# Substitutions in a minibinder against a gamma-butyrobetaine hydroxylase-like domain

The target was a gamma-butyrobetaine hydroxylase-like N-terminal domain-containing protein from Ignavibacteriota.

Target sequence: MKPVKIKVRDKEFLDVTWDNGKLQSIRLSNLRHNCPCAICGAEQEEWGEKYIPLYTREQLTVVKINIVGTYAVSIEWQDGHNTGLYDYEYLYNLFENYPVVNR

Starting minibinder, 92 residues: QSAIEILREIYYLLEIKGLDYRDKEAVREIERLANAFFNKASPKLVKVANRVNAILHLVKFLRVEDDPGKRRKAIKIVRRLIREIRRVLEAQ

Folding the sequences together gives this model.
């Protein structure tokens, strides 16, 4: 399953249309919190229970989304963080775990 | 050139030759190899790709960062990531 459209909406959501037609959304805070990069993983392991992120606006503002190979996207945040490669399976599972409830 | 062959070149520069993080041309070479790796990698290699990407950004950070504490923390992470890459190469 591959994304055919990726859009930031209202500066708050990432919307993905998949090639099977499914539309999914996630809050940018949940996307940032679950960055799969090795640096974020090391920080979360070091802090454990004390890891309580209060994200700044810059940390939650998307500047650019890049396709990486045939299997992932990278997200460049306004604070300069861009180390996470969100493979399509990981991204799909994030949408399932953090659904945005619409009316 | 396969994704694994590119990964071996990255490992060689980082661990065998020894990367001088202040050397701008060495950092550019790592960046070139990392991008080639990302283009050749498959979904099975995404965990490795995340490690290579983290190394790339830490190496670029180390080129310009002067704070000894921040540098030591970054280098410790880079060394761990290099060991993880070595294990991938050894399993080939």
């Amino acid at each position: 399953m591959k994304p055919v459209k990726i859009k930031v909406r209202d500066k708050e959501f990432l919307d993905v249309t998949w090639d099977n037609g499914k539309l999914q959304s996630i809050r940018l805070s949940n996307l940032r919190h679950n960055c799969p990069c090795a640096i974020c993983g090391a920080e979360q392991e070091e802090w454990g229970e004390k890891y309580i992120p209060l994200y700044t606006r810059e940390q939650l503002t998307v500047v650019k989304i890049n396709i990486v190979g045939t299997y992932a996207v990278s997200i460049e945040w306004q604070d300069g963080h861009n180390t996470g490669l969100y493979d399509y399976e990981y991204l799909y599972n994030l949408f399932e775990n953090y659904p945005v409830v619409n009316r | 050139q396969s994704a694994i062959e590119i990964l071996r070149e990255i490992y060689y520069l980082l661990e065998i030759k020894g990367l001088d993080y202040r050397d701008k041309e060495a950092v550019r070479e790592i960046e070139r190899l990392a991008n080639a790796f990302f283009n050749k990698a498959s979904p099975k290699l995404v965990k490795v790709a995340n490690r290579v990407n983290a190394i790339l950004h830490l190496v670029k950070f180390l080129r310009v960062e002067d704070d000894p504490g921040k540098r030591r923390k970054a280098i410790k992470i880079v060394r761990r990531l290099i060991r993880e890459i070595r294990r991938v190469l050894e399993a080939q």

The site on the target combined a helical stretch bearing Ala38, Ile39, Ala42, Glu45 and Glu46, the strand residues Val68 and Tyr71, and loops carrying Pro36, Cys37 and residues from Gly80 to Asp87. The binder faced it with helix 3, flanked by helix 2, the loop between them, and helix 4.

All structures and binding effects described here were computed, and none is an experimental finding. Each step was compared with the parent, meaning the best design up to that point. Substituted residues always belong to the binder.

## Step 1: Asn53 to Ala, Ala54 to Ser and His57 to Lys

Carrying these three helix 3 substitutions, the modelled complex appeared far more stable than that of the starting design. Ala54 had simply rested against target Ile39, whereas Ser54 packed against target Ala38 and Ile39 and hydrogen-bonded to both backbones. Lys57 kept the histidine's hydrogen bond to target Asn82 and its contact with Thr83, while also reaching Ile39 and the Gly80 backbone. Ala53 lay against target Thr83, giving up the asparagine's bond to that backbone and its contact with Leu85. Binder Asn50 also gained contact with target Pro36.

The new hydrogen bonds plausibly helped, although no single substitution could be credited. This variant became the parent.

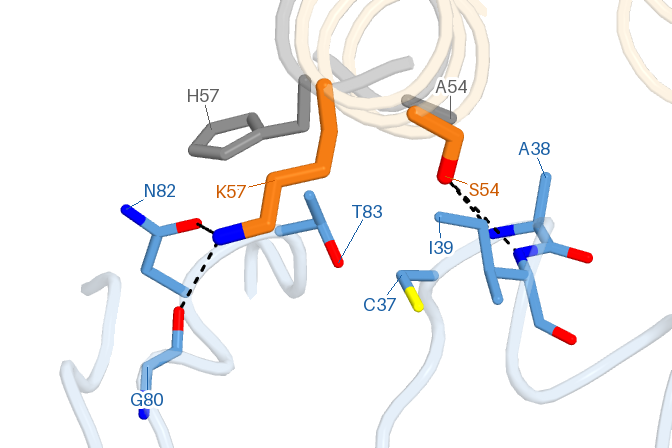
His57 to Lys and Ala54 to Ser, with old side chains in gray, new ones in orange, and target residues including Ala38, Ile39, Gly80 and Asn82 in blue. Each close-up shows one of several predicted models, with close polar atoms joined by dashes; the text counts only contacts that most of the models share.

## Step 2: Phe38 to Leu

Phe38 to Leu, in helix 2, was predicted to reduce affinity. The backbone hydrogen bond to target Tyr71 survived, but packing against target Leu85 disappeared, as did that of binder Ser54 against target Ala38. Hydrophobic character alone was apparently not enough here, and the parent was retained.

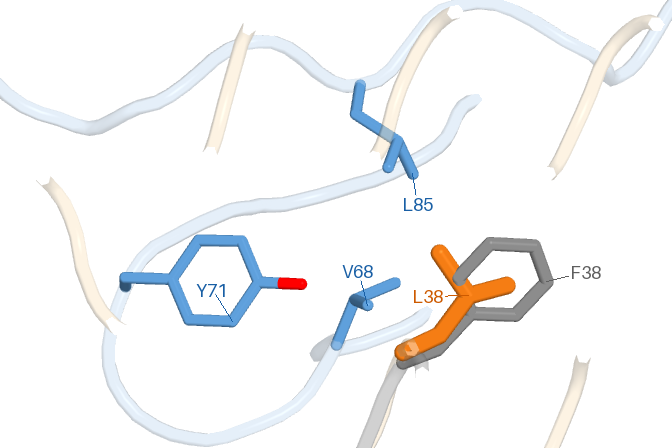
Phe38 to Leu, beside target Val68, Tyr71 and Leu85.

## Step 3: Pro43 to Ile, Asn50 to His and Leu58 to Pro

Under these substitutions, predicted affinity fell steeply, and the binder could not be placed reliably on the target. In the parent, loop residue Pro43 met target Tyr71, and Leu58 met target Ile39. Asn50, in helix 3, nestled against target Pro36, Cys37 and Leu85 and hydrogen-bonded to the Leu85 backbone. A proline could have distorted helix 3, but the three effects were inseparable. None was kept.

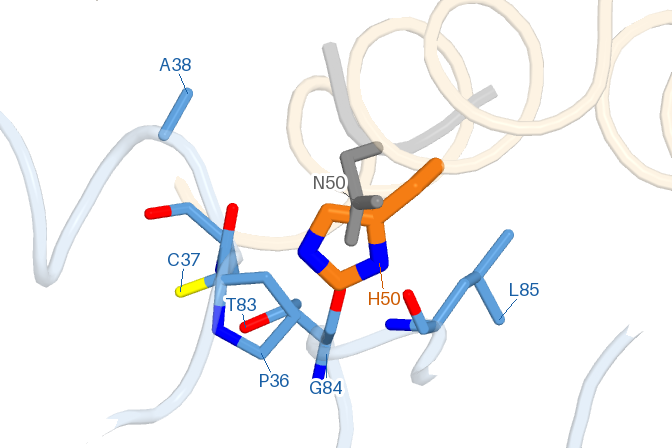
Asn50 to His, overlaid on the parent's pose near target Pro36, Cys37 and Leu85.

## Step 4: Asn50 to Met

With Asn50 to Met alone, the computed complex appeared far less stable and had no dependable binding geometry. Methionine cannot reproduce an amide's hydrogen bonding, which suggested that the link to the backbone of target Leu85 mattered, though extra length may also have interfered. Asn50 stayed.

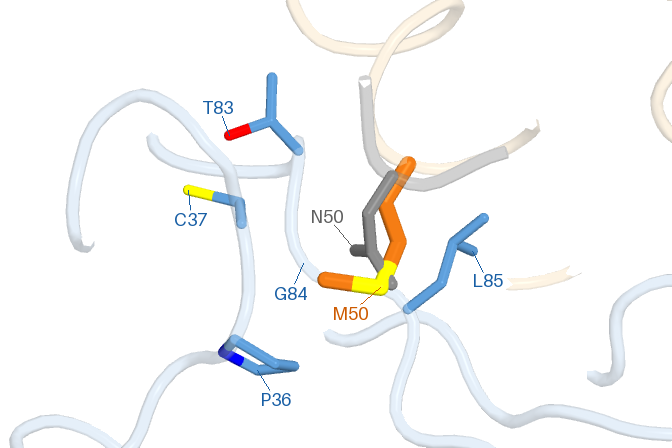
Asn50 to Met, with target Pro36, Cys37 and Thr83 to Leu85.

## Step 5: Ala49 to Ile

Ala49 to Ile, in helix 3, was predicted to reduce affinity greatly. Alanine had only grazed target Tyr71 and Leu85, yet isoleucine left no convincing bound arrangement. A residue that makes little contact may still occupy a tight space, and this one probably had no room for a branched side chain. The parent was unchanged.

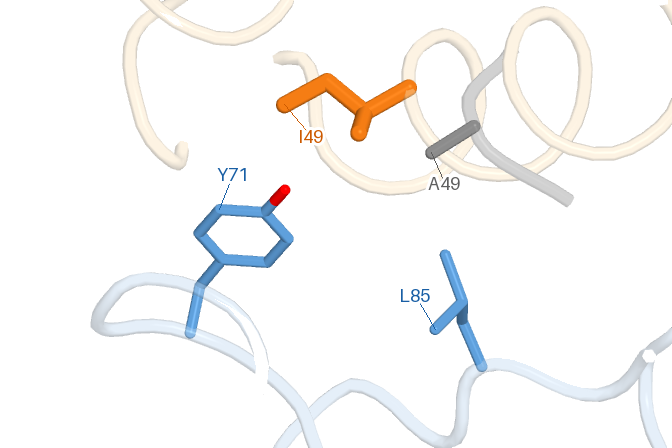
Ala49 to Ile, beside target Tyr71 and Leu85.

## Step 6: Phe38 to Ser, Ala49 to Val and Asn50 to Leu

Under this combination, expected affinity dropped sharply, and the binding mode became uncertain. Serine removed the ring that had lain against target Leu85, valine added bulk at position 49, and leucine lacked the amide that bonded to the target backbone. Any of these could have contributed, and the variant was set aside.

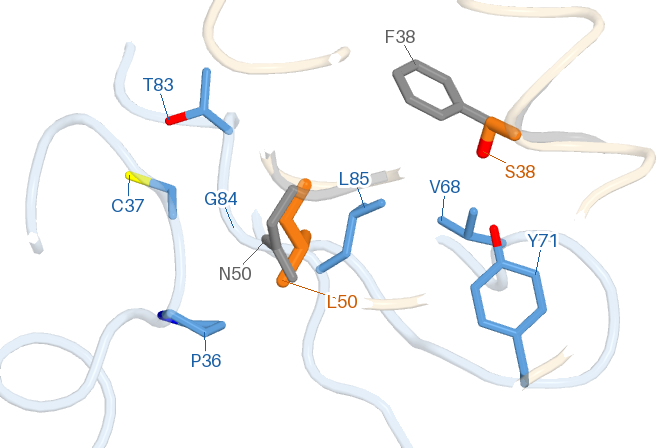
Asn50 to Leu and Phe38 to Ser, overlaid on the parent's pose near target Pro36, Val68, Tyr71 and Leu85.

## Step 7: Phe38 to Ile

Carrying Phe38 to Ile, the modelled complex appeared far more stable than the parent's. Like phenylalanine, isoleucine packed against target Leu85 and bonded through its backbone to target Tyr71, so the contacts did not explain the gain. Isoleucine branches closer to the backbone than leucine, which had lost the Leu85 contact, and that shape may have fitted better than either earlier residue. This variant became the parent.

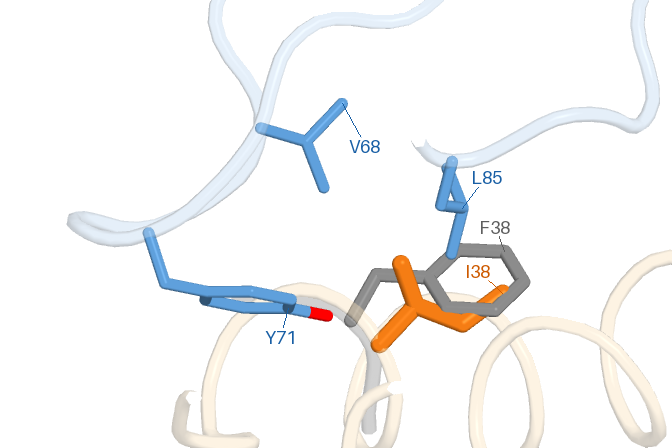
Phe38 to Ile, beside target Val68, Tyr71 and Leu85.

## Step 8: Ala41 to Val

Ala41 to Val, in the loop, was predicted to weaken binding greatly. Valine still touched target Tyr71, but binder Ile38 lost its packing against target Leu85, and binder Lys57 its hydrogen bond to target Asn82. The extra bulk may have shifted the whole binder, so that a local change cost distant contacts. Ala41 was retained.

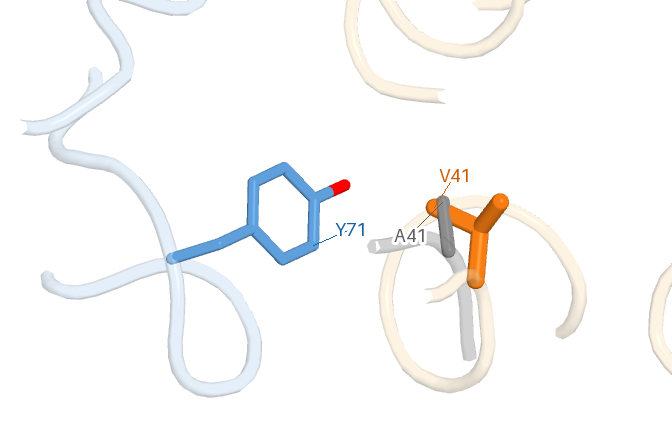
Ala41 to Val, next to target Tyr71.

## Step 9: Ala49 to Val, Arg51 to His and Arg80 to Leu

Under these substitutions, computed affinity moved far downward, and no trustworthy complex emerged. Arg51, in helix 3, had only brushed target Ala38, whereas Arg80, in helix 4, had formed a salt bridge with target Glu45. Loss of that charge pair and crowding at position 49 were both plausible causes. The parent stood.

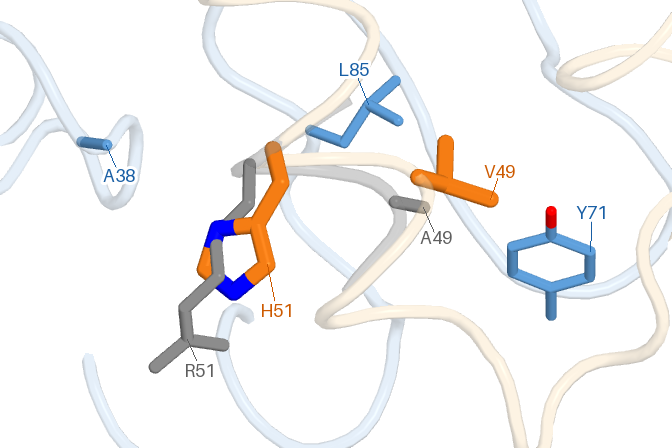
Ala49 to Val and Arg51 to His, with target Ala38, Tyr71 and Leu85.

## Step 10: Val46 to His

With Val46 to His, the predicted complex appeared much less stable, and its geometry was unresolved. Valine, in helix 3, had fitted against target Tyr71 and Asp87, where a larger, more polar ring was probably hard to accommodate. Val46 stayed.

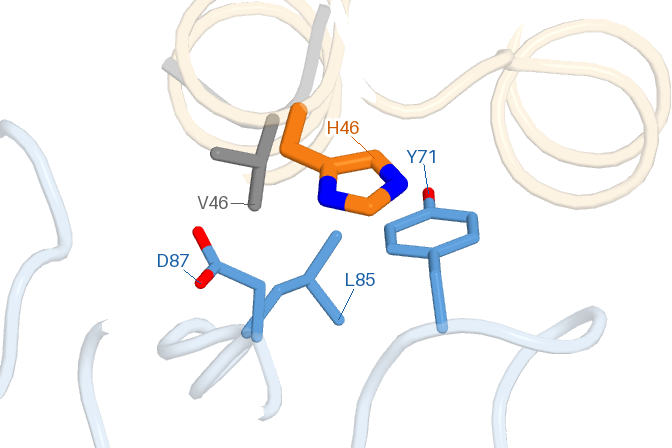
Val46 to His, among target Tyr71, Leu85 and Asp87.

## Step 11: Ile38 to Val, Pro43 to Leu and Asn50 to Tyr

Together, these substitutions were predicted to reduce affinity severely, leaving no reliable placement. They shortened a side chain that met target Leu85, removed the rigid proline beside target Tyr71, and replaced the compact amide at position 50 with a large ring. The last echoed step 4 but was not isolated here. None was carried forward.

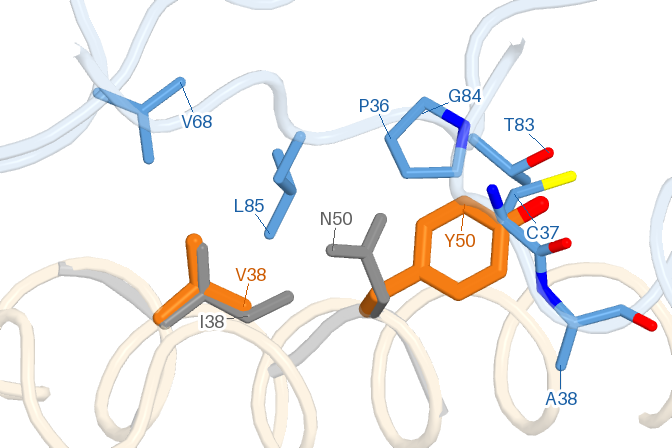
Asn50 to Tyr and Ile38 to Val, overlaid on the parent's pose near target Pro36, Cys37, Val68 and Leu85.

## Step 12: Asn50 to Tyr, Ser54 to Met and Lys73 to Asn

Under this set, modelled affinity fell far below the parent's, without a well-defined bound structure. Lys73, in helix 4, had been only marginally in contact with target Glu46. Asn50 and Ser54 had both bonded to the target backbone, making their bulky replacements the likelier causes. The parent was kept.

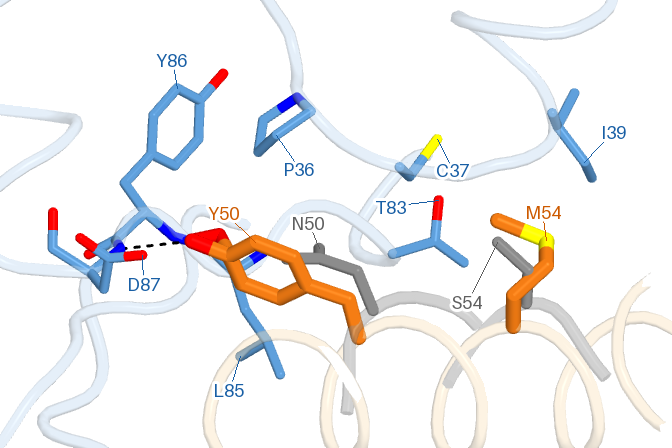
Asn50 to Tyr and Ser54 to Met, with target residues including Pro36, Cys37, Ile39 and Leu85.

## Step 13: Val46 to Asn

Carrying Val46 to Asn, the computed complex appeared far less stable. Asparagine kept the packing against target Tyr71 and Asp87 and even added hydrogen bonds to Asp87 and the Leu85 backbone, so the contacts did not account for the loss. Burying an amide strips away its water, and the new bonds may not have repaid that cost. Valine was retained.

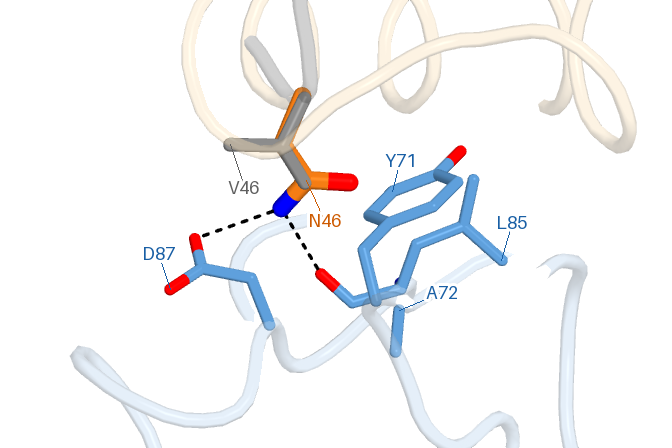
Val46 to Asn, among target Tyr71, Ala72, Leu85 and Asp87.

## Step 14: Ala41 to Gln

Ala41 to Gln was predicted to lower affinity greatly. Unlike alanine against target Tyr71, glutamine found no lasting partner. Binder Asn50 also lost contact with target Cys37, while binder Ser54 lost its packing against target Ala38 and its bond to the Ile39 backbone. As with valine, enlarging position 41 seemed to unsettle the wider interface, and alanine stayed.

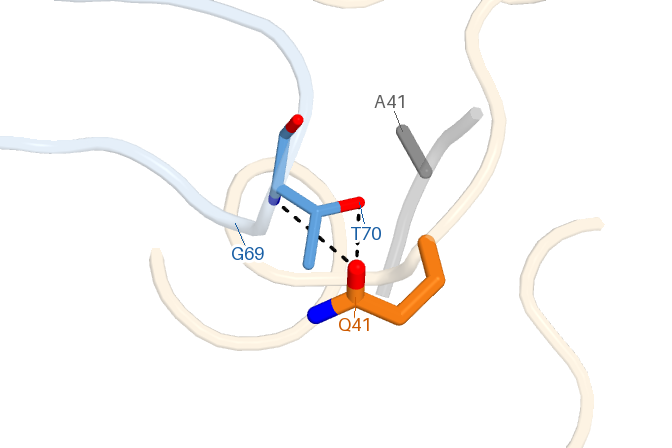
Ala41 to Gln, with the parent overlaid on the variant's pose near target Gly69 and Thr70.

## Step 15: Arg80 to His

Under Arg80 to His, predicted affinity moved downward. The salt bridge to target Glu45 vanished, and binder Ile77 no longer packed against target Ala42. Histidine, shorter and mostly uncharged at neutral pH, presumably held helix 4 less well against this acidic patch. The parent was unchanged.

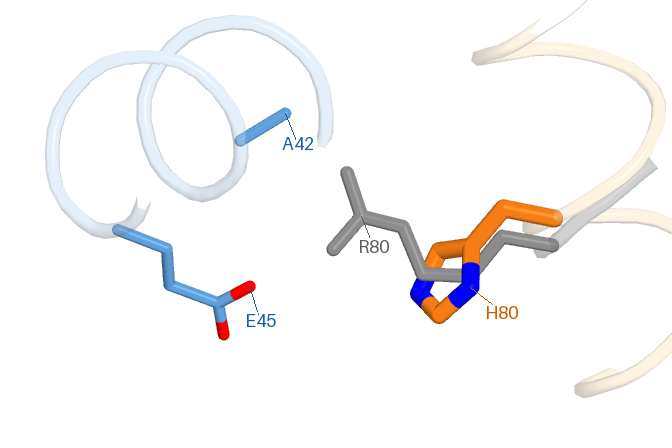
Arg80 to His, with target Ala42 and Glu45.

## Step 16: Ser42 to Tyr, Asn50 to Ile and Ser54 to Ile

With these substitutions, the modelled complex appeared far less stable, and the binder's position was in doubt. Loop residue Ser42 had scarcely met target Tyr71. The two isoleucines removed side chains that bonded to the target backbone, a likely cost, although the tyrosine's bulk could also have mattered. The variant was dropped.

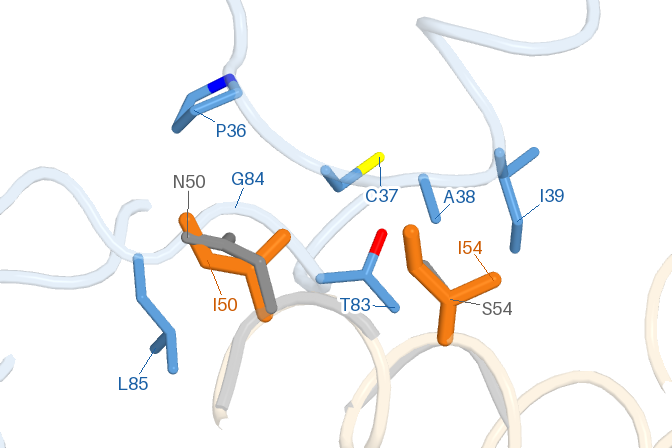
Asn50 to Ile and Ser54 to Ile, overlaid on the parent's pose near target Pro36 to Ile39 and Leu85.

## Step 17: Ile77 to Leu

Ile77 to Leu, in helix 4, was predicted to enhance affinity. Leucine kept the contact with target Ala42 and also reached target Ile39. Moving the branch outward probably covered more of this nonpolar surface. The preference was the reverse of that at binder position 38, showing how the choice between isomers depends on local shape. This variant became the parent.

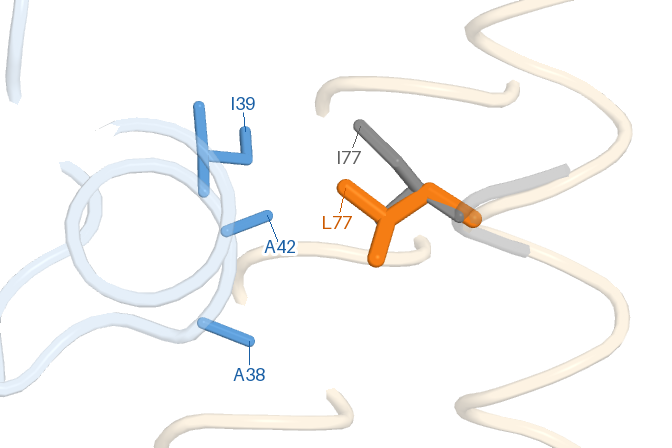
Ile77 to Leu, beside target Ala38, Ile39 and Ala42.

## Step 18: Lys73 to Arg

Under Lys73 to Arg, expected affinity hardly moved. In this parent, lysine formed a salt bridge with target Glu46, whereas arginine made no persistent contact. That bridge therefore seemed to contribute little, and the parent was retained.

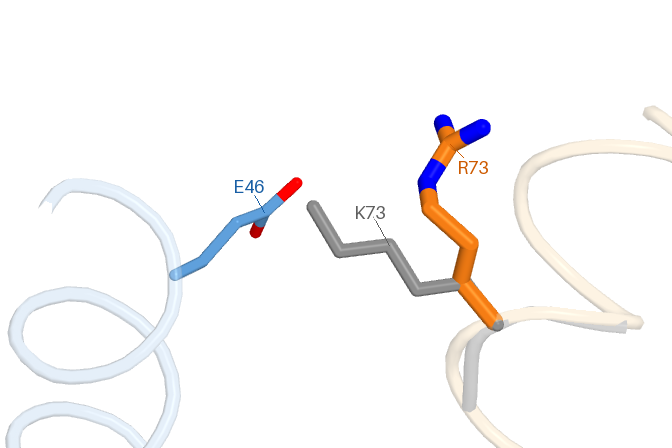
Lys73 to Arg, near target Glu46.

## Step 19: Ala53 to Leu

Carrying Ala53 to Leu, the computed complex appeared about as stable as the parent's. Leucine kept the contact with target Thr83 and added Leu85, while binder Ile38 gained contact with target Val68. The position evidently had room, but the additional packing brought no clear benefit. Ala53 stayed.

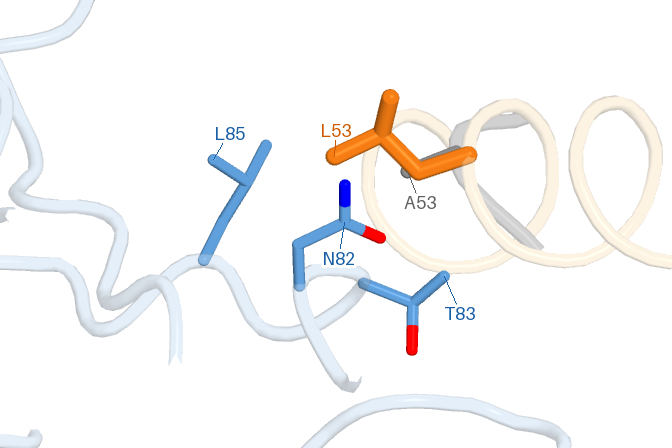
Ala53 to Leu, with target Asn82, Thr83 and Leu85.

## The final design and the target's preferences

The best design came from step 17 and was predicted to bind far better than the start. It combined Phe38 to Ile, Asn53 to Ala, Ala54 to Ser, His57 to Lys and Ile77 to Leu.

Final sequence: QSAIEILREIYYLLEIKGLDYRDKEAVREIERLANAFINKASPKLVKVANRVASILKLVKFLRVEDDPGKRRKAIKLVRRLIREIRRVLEAQ

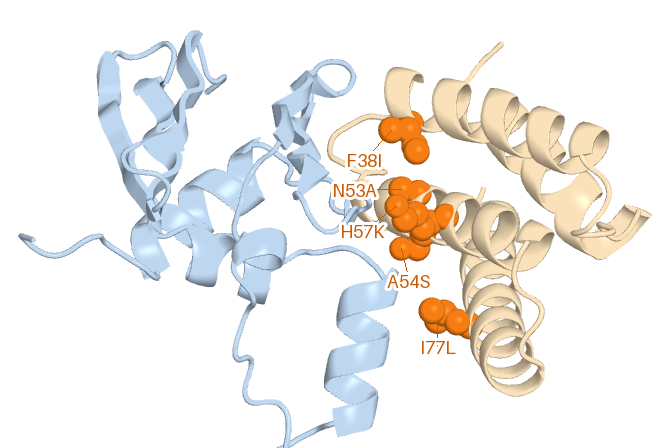
The final complex, with the target in pale blue, the binder in pale orange, and side chains that differ from the start as orange spheres.

The predictions favored polar side chains on helix 3 that reached the target backbone: Asn50 to target Leu85, Ser54 to target Ala38 and Ile39, and Lys57 to target Gly80, with a further bond to Asn82. Of these, only Asn50 was tested alone. Around them, the predictions favored closely fitted nonpolar residues, with Ile38 against target Leu85, and Ala41, Pro43 and Val46 around target Tyr71. Binder Leu58, Leu77 and Leu81 covered the target's Ala38, Ile39 and Ala42 patch. A long, positive side chain at position 80 suited target Glu45, while positions 53 and 73 tolerated leucine and arginine respectively.

The changes to avoid, according to the predictions, were enlarging Ala41 or Ala49, making Val46 polar, placing leucine at position 38, giving up Arg80, and replacing Asn50.